# Side-chain swaps in a minibinder against an Endozoicomonas CheW-like protein

The target is a CheW-like domain-containing protein from Endozoicomonas.

Target sequence: MTDARKISSLLIPMQQKPLLVPAACVVDIVDYTRPSGKEQTEDWYLGDVVWRGLQIPLIAFERLNQRRFAEFSASARLAVLNTVTEGTEIPFYAIVIQGVPQPLELLPADLQTTEGELGIADRMQVTVNQLPCCIPNFELVDQKLKTLRLNEDHPKDTALA

Starting binder sequence: SPSESDRAAVLLFRAYIQTTSNPRPLRALGELTPETIREARERMRRFLDSFEDSDDPELRELVREYRERYERIFDELEAEL

Backbone model:
């Protein structure tokens, strides 16, 4: 009775399996805006968007997993997330999502790890109320963003090959 | 690593803690103050307290591990100001 505590979470609709994250990781949901960027060095990096006066990277999470991502979708929105990993200097990034995240209050017993194909940016597949979804690999995402920003500060090649 | 659980609840628990103790968002928005640090510390304490008596022994162990660690992190953040 006194200790059945829930983890406030969001189920985020994607073009493929939804993502499941702690609600604290998502700071905002905003309308899709077209990113700006000079040079696209990675196919998962769509460019930058401006949010609350900050220029933050926008990513296609599906492309981190080497999966298809359709660049136009009528349901597209942006989710702005905090980075999670210590040692990462980037405070925020955005992902393209497909609609409105669903709030969930999850007991640990509500989360059933299930087998399934995981992309490199998926940490785990779970089932919540019979719906398969993935918990992202936050460390991998944060590290990809760190590498992206280091390359922008120290370009590997200032001349096109 | 074997010490990192394959359990989804542990992953979400850890991500919550790391996010709540992370000063980078508050710094980037110009909102890192003694008051916001206190609020984050209290939010962390309430979260850990709510799992202290959990039926899940792995989560109880994580509460013990993280409580001292994150109190020190919050102390260090206050000292920066």
């Amino acid at each position: 009775m006194t200790d059945a505590r829930k983890i406030s979470s969001l189920l985020i609709p994607m073009q493929q399996k939804p993502l499941l994250v702690p609600a604290a990781c998502v700071v905002d949901i905003v309308d899709y805006t077209r990113p700006s960027g000079k040079e696209q060095t990675e196919d998962w990096y769509l460019g930058d968007v401006v949010w609350r006066g900050l220029q933050i990277p926008l990513i296609a999470f599906e492309r981190l997993n080497q999966r298809r991502f359709a660049e136009f979708s009528a349901s597209a929105r942006l989710a702005v997330l905090n980075t999670v990993t210590e040692g990462t200097e980037i405070p925020f990034y955005a992902i393209v999502i497909q609609g409105v995240p669903q709030p969930l209050e999850l007991l640990p017993a509500d989360l059933q790890t299930t087998e399934g194909e995981l992309g490199i940016a998926d940490r785990m597949q779970v089932t919540v109320n019979q719906l398969p979804c993935c918990i992202p690999n936050f460390e991998l995402v944060d590290q990809k963003l760190k590498t992206l920003r280091l390359n922008e500060d120290h370009p590997k090649d200032t001349a096109l090959a | 690593s074997p010490s990192e659980s394959d359990r989804a609840a542990v992953l979400l628990f850890r991500a919550y803690i790391q996010t709540t103790s992370n000063p980078r968002p508050l710094r980037a928005l110009g909102e890192l103050t003694p008051e916001t640090i206190r609020e984050a510390r209290e939010r962390m304490r309430r979260f850990l307290d709510s799992f202290e008596d959990s039926d899940d022994p792995e989560l109880r162990e994580l509460v013990r591990e993280y409580r001292e660690r994150y109190e020190r992190i919050f102390d260090e953040l206050e000292a920066e100001l």

Every structure and binding effect described here is predicted by computation, and none is measured.

## L12N and S50D

The first design makes two swaps. In helix 1 of the binder, L12 rests against target I7, V21, P22, L111 and I135, while S50 in helix 3 only grazes target D3 and R5.

The predicted effect is strongly negative, and the starting binder remains the parent sequence. N12 hydrogen-bonds to target S9 but keeps only P22 of its former partners. D50 forms a salt bridge with target R5, and the start of helix 1 picks up contacts too. These gains probably cannot repay the cost of putting a polar amide in a hydrophobic patch, although the two swaps are not separated.

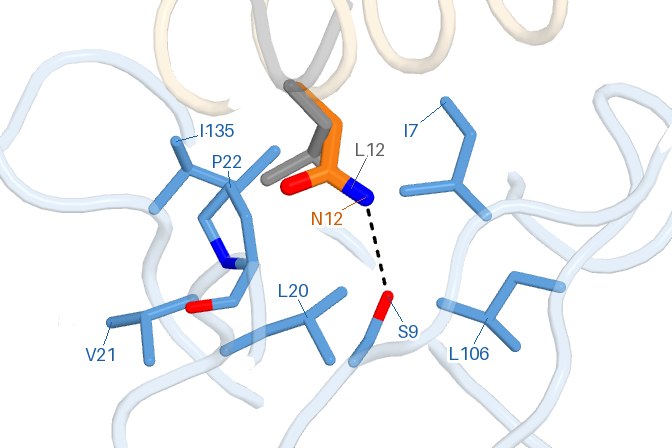
L12N, with the old side chain in gray, the new one in orange and target residues, including I7, S9, P22 and I135, in blue. The close-ups each come from a single predicted structure, whose polar contacts are dashed; the text goes by what most predictions agree on, which may be fewer bonds.

## T20V and S21T

Binder T20 and S21 lie at the end of helix 1, and neither has a lasting contact with the target.

Together the swaps have a positive predicted effect, and this design becomes the parent sequence. V20 just brushes target A24, and T21 still has no regular partner, so the contacts explain little. A less polar surface at the rim of the interface may help, but neither swap can be credited alone.

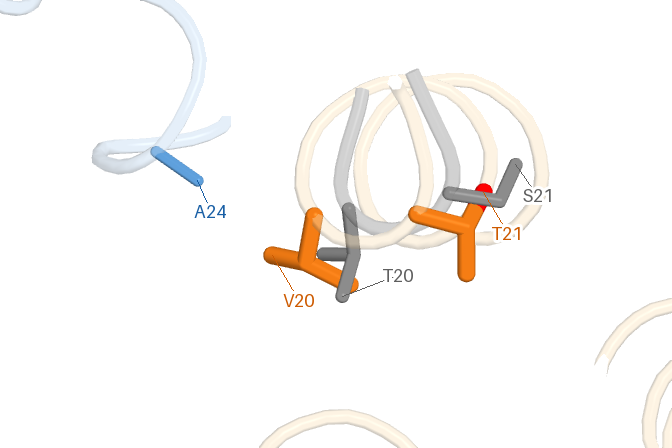
T20V and S21T, shown with target A24.

## S5Q

Near the start of helix 1, binder S5 makes no consistent contact with the target.

With glutamine in its place the predicted effect is neutral, and the serine stays. The longer side chain reaches target P108, L111 and Q112 but only skims them, probably burying too little surface to matter.

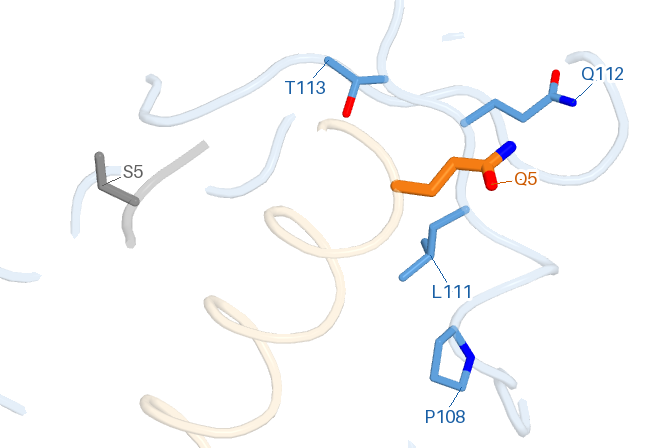
S5Q near target P108, L111 and Q112, with the old binder laid onto the new pose.

## R14L

This swap replaces a charged helix 1 residue, R14, which has no stable partner on the target.

The predicted effect is positive, and L14 joins V20 and T21 in the parent sequence. The leucine makes only glancing contact with target R123 and E139, but the interface shifts elsewhere. Binder E4 gains a hydrogen bond to target T113, binder F13 meets target I7, and binder L12 trades target L111 for L20. Binder R24 loses its hydrogen bonds to target T83. The benefit may therefore come from how helix 1 settles, more than from the leucine's own contacts.

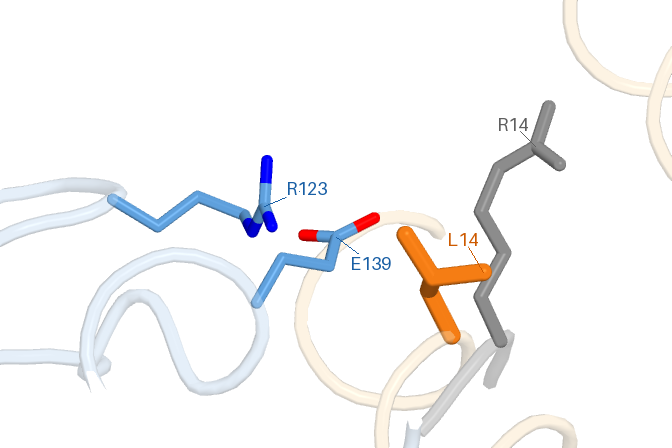
R14L, shown with target R123 and E139.

## F13L

In the parent sequence, the ring of F13 in helix 1 lies against target I7, a strand residue.

Leucine has a negative predicted effect and is not kept. L13 hardly reaches I7. Since both side chains are hydrophobic, the likely difference is the reach and broad face of the aromatic ring.

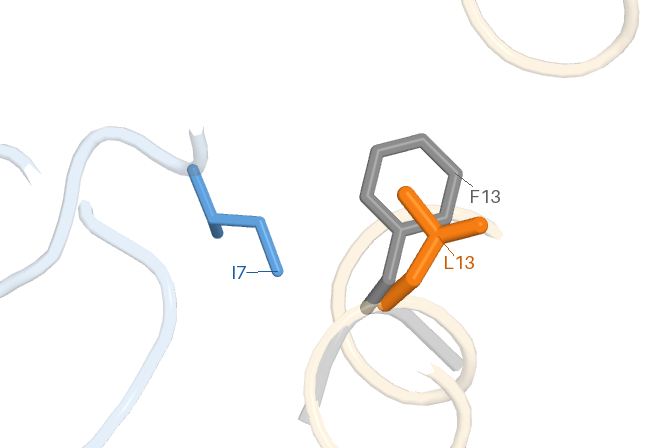
F13L beside target I7.

## E4R

Binder E4, early in helix 1, hydrogen-bonds to target T113. The swap reverses its charge.

The predicted effect is neutral, leaving the parent sequence as it is. R4 also hydrogen-bonds to T113. A threonine hydroxyl can both donate and accept, so it can partner either side chain, and the sign of the charge seems unimportant here.

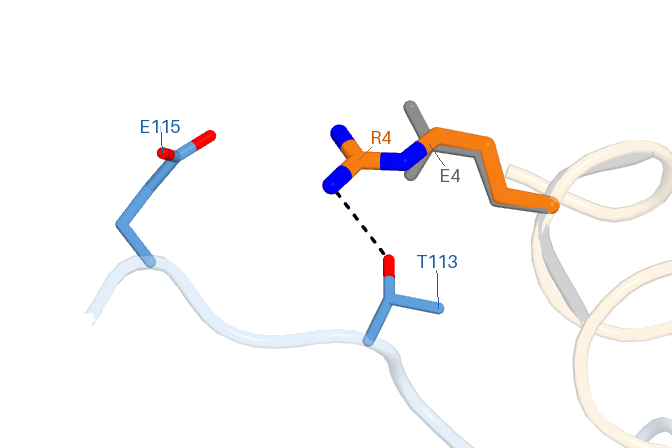
E4R, shown with target T113 and E115.

## L11F and R24Y

Binder L11 in helix 1 sits against target R123 and M124. Binder R24 in helix 2 follows a target loop, hydrogen-bonding to the backbone of T88 and E89 and leaning on E89, I90 and P91.

The pair is neutral in its predicted effect, and neither swap is carried forward. F11 keeps the leucine's partners. Y24 still touches E89 and P91 but loses the backbone hydrogen bonds, while binder Q18 and T21 form new ones with target T85. Gains and losses along this loop may cancel.

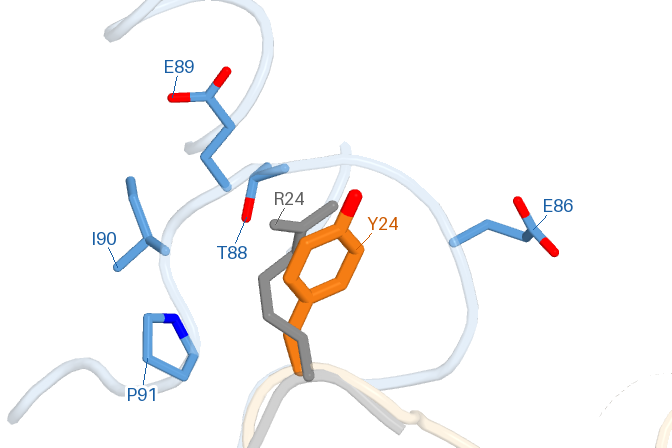
R24Y beside target loop residues E86, T88, E89, I90 and P91.

## P2S and Y16F

Both swaps fall in helix 1. Binder P2 has no regular target contact, whereas Y16 lies against target P22 and A24.

The predicted effect is negligible, so the parent sequence stands. F16 holds the same partners, which suggests that the ring does the work and the hydroxyl is dispensable. S2 stays free, and new contacts from binder S1 to target P108 and A109 bring no evident advantage.

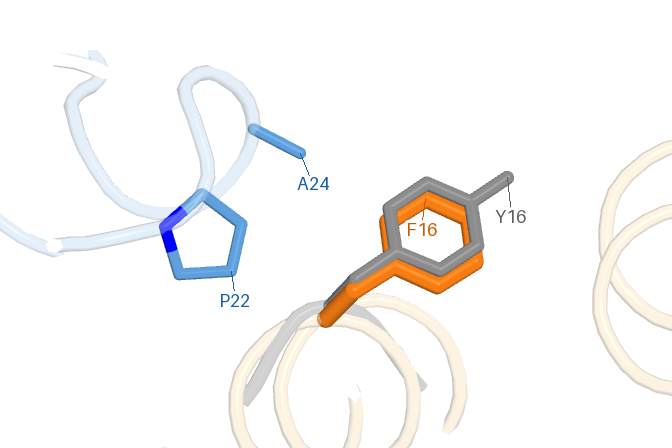
Y16F, shown with target P22 and A24.

## S50A

In the current parent sequence, S50 of helix 3 touches target R5 and hydrogen-bonds to it through both side chain and backbone.

Removing the hydroxyl has a neutral predicted effect, and the serine is retained. A50 remains against R5 without either hydrogen bond. Bonds to a loop arginine may be worth little where water competes for them, and alanine's preference for helices could offset a small loss.

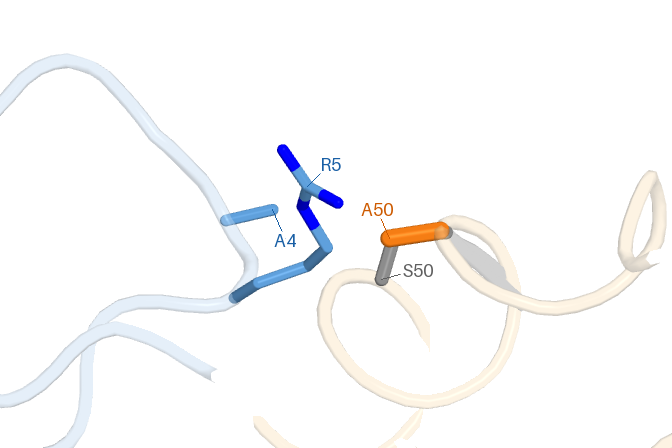
S50A beside target A4 and R5.

## P25I and S50E

Binder P25, early in helix 2, nestles against target N82, P91 and F92. It is swapped together with binder S50, the hydrogen-bonding partner of target R5.

Here the predicted effect is negative, and both swaps are dropped. I25 keeps the proline's partners, and E50 touches target A4 and R5 without the serine's hydrogen bonds. Elsewhere, binder F13 loses target I7, and binder N22 loses a hydrogen bond to target T83 and its contact with V84. Proline may hold the turn into helix 2 in a useful shape, but the glutamate could also be responsible.

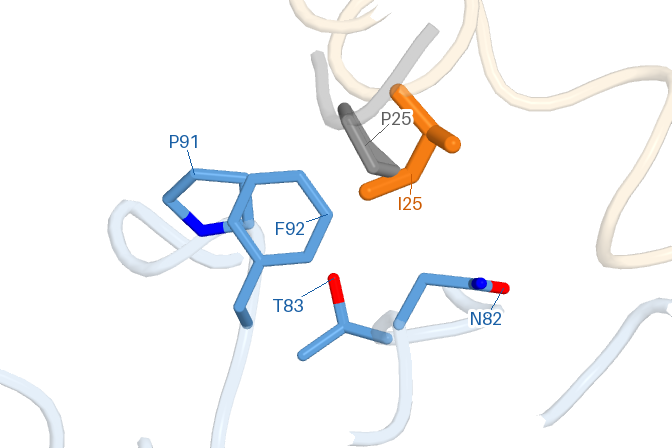
P25I among target N82, T83, P91 and F92.

## L11W

This design puts the largest aromatic side chain at binder position 11, where leucine meets target R123 and M124.

The predicted effect is neutral, and L11 stays. Tryptophan contacts the same residues. The site appears open enough to accept extra bulk without offering anything in return.

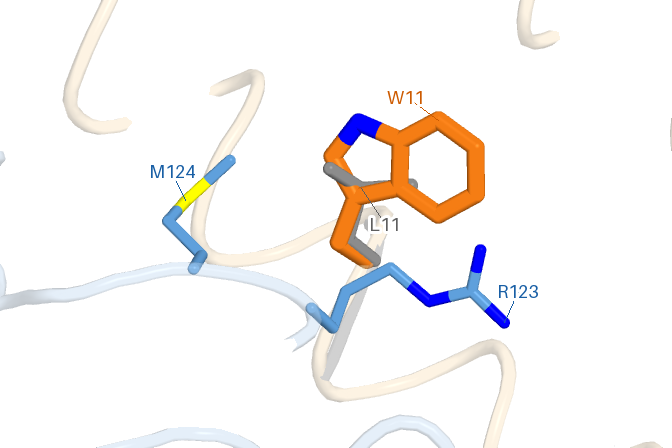
L11W, shown with target R123 and M124.

## Q18I and F51M

Binder Q18 in helix 1 touches target V84 and E139 and hydrogen-bonds to the latter. Binder F51 in helix 3 rests on target R5 and P108.

A strongly negative predicted effect follows, and the parent sequence is unchanged. Neither I18 nor M51 holds a lasting contact, and the binder adopts a different pose. Isoleucine cannot make the amide's hydrogen bond, and flexible methionine lacks the flat face of a ring. One or both original residues probably help to orient the binder, but this design cannot tell which.

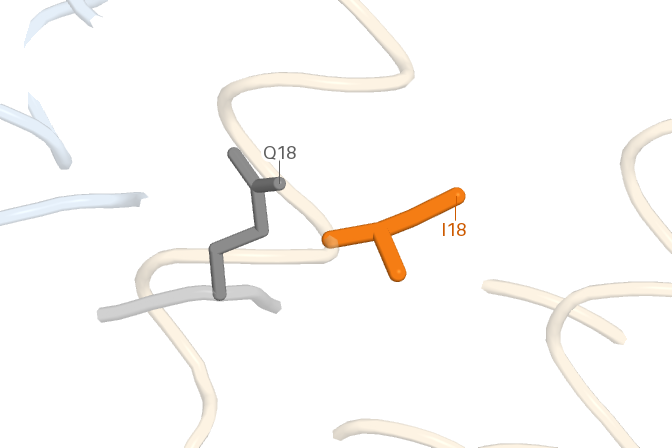
Q18I, with the old binder laid onto the new pose and no target residue near enough to draw.

## E4K and L11I

These swaps return to helix 1, where E4 hydrogen-bonds to target T113 and L11 lies on target R123 and M124.

Their combined predicted effect is neutral, and neither is adopted. K4 only grazes T113, I11 keeps the leucine's partners, and binder Q18 loses its packing against target E139. The bond to T113 thus seems expendable, and position 11 appears to accept hydrophobic side chains of quite different shapes.

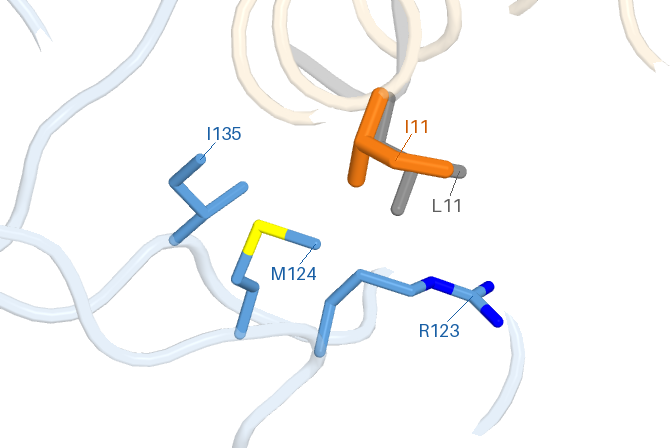
L11I near target R123, M124 and I135.

## R43S

From helix 3, binder R43 hydrogen-bonds to the backbone of target A4 and K6.

Shortening it to serine leaves the predicted effect neutral, and the parent sequence keeps its arginine. S43 has no persistent contact with the target. The lost bonds join a long, flexible side chain to a loop near the end of the target chain, so the cost of ordering both may cancel what the bonds supply.

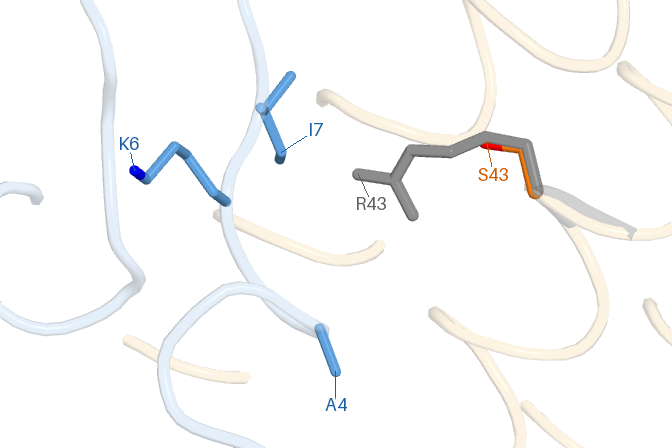
R43S, shown with target A4, K6 and I7.

## L29H and F47L

Binder L29 in helix 2 presses against target V27 and F92, and binder F47 in helix 3 against target R5 and I7.

The predicted effect is negative, and the swaps are set aside. H29 keeps both partners and adds a hydrogen bond to target N82, while L47 keeps R5 but loses I7. A polar imidazole may suit the hydrophobic patch poorly, and the loss of I7 echoes F13L. Either swap, or both, could account for the result.

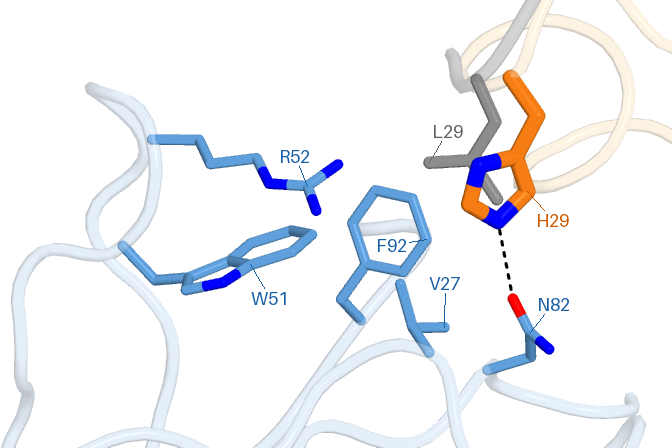
L29H among target V27, W51, R52, N82 and F92.

## The final design and what the target favors

The best design carries T20V, S21T and R14L. Their predicted effect relative to the starting binder is strongly positive, and the interface is modelled with confidence.

Final binder sequence: SPSESDRAAVLLFLAYIQTVTNPRPLRALGELTPETIREARERMRRFLDSFEDSDDPELRELVREYRERYERIFDELEAEL

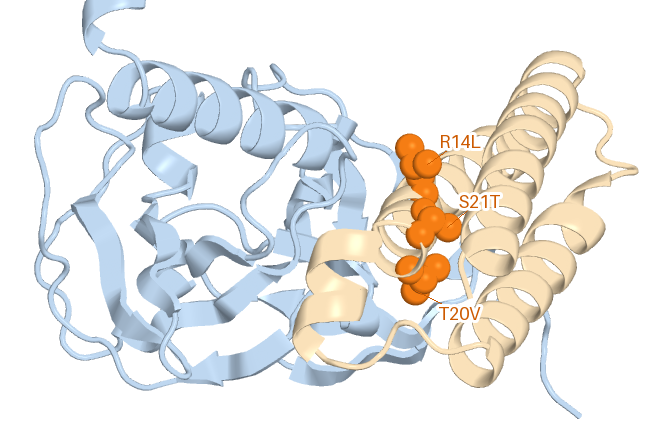
The whole final complex, with the target in pale blue, the binder in pale orange and the side chains changed by T20V, S21T and R14L as orange spheres.

The predictions favor a hydrophobic face on helix 1, centred on a leucine at position 12 that covers target I7, L20, V21, P22 and I135. Beside it, phenylalanine is preferred to leucine at binder position 13, apparently because it reaches target I7. Evidence from paired swaps, which is less certain, supports keeping that central leucine along with binder F47 and F51 near target R5, a hydrogen-bonding Q18 facing target E139, and P25 and L29 against target F92.

At the rim, the predictions favor leucine over arginine at binder position 14, and valine with threonine at 20 and 21, although these residues scarcely touch the target. Position 11 accepts every hydrophobic side chain tried, and position 16 appears content with tyrosine or phenylalanine. The hydrogen bonds from binder positions 4, 24, 43 and 50 can each be lost in designs with little predicted change.

The swaps to avoid are those that put polar groups on the hydrophobic patches or replace the interface phenylalanines with non-aromatic side chains. Acidic residues at binder position 50 also deserve caution, since both appear only in designs with negative predicted effects. In these predictions, a new hydrogen bond or salt bridge does not rescue a design that gives up packing against target I7.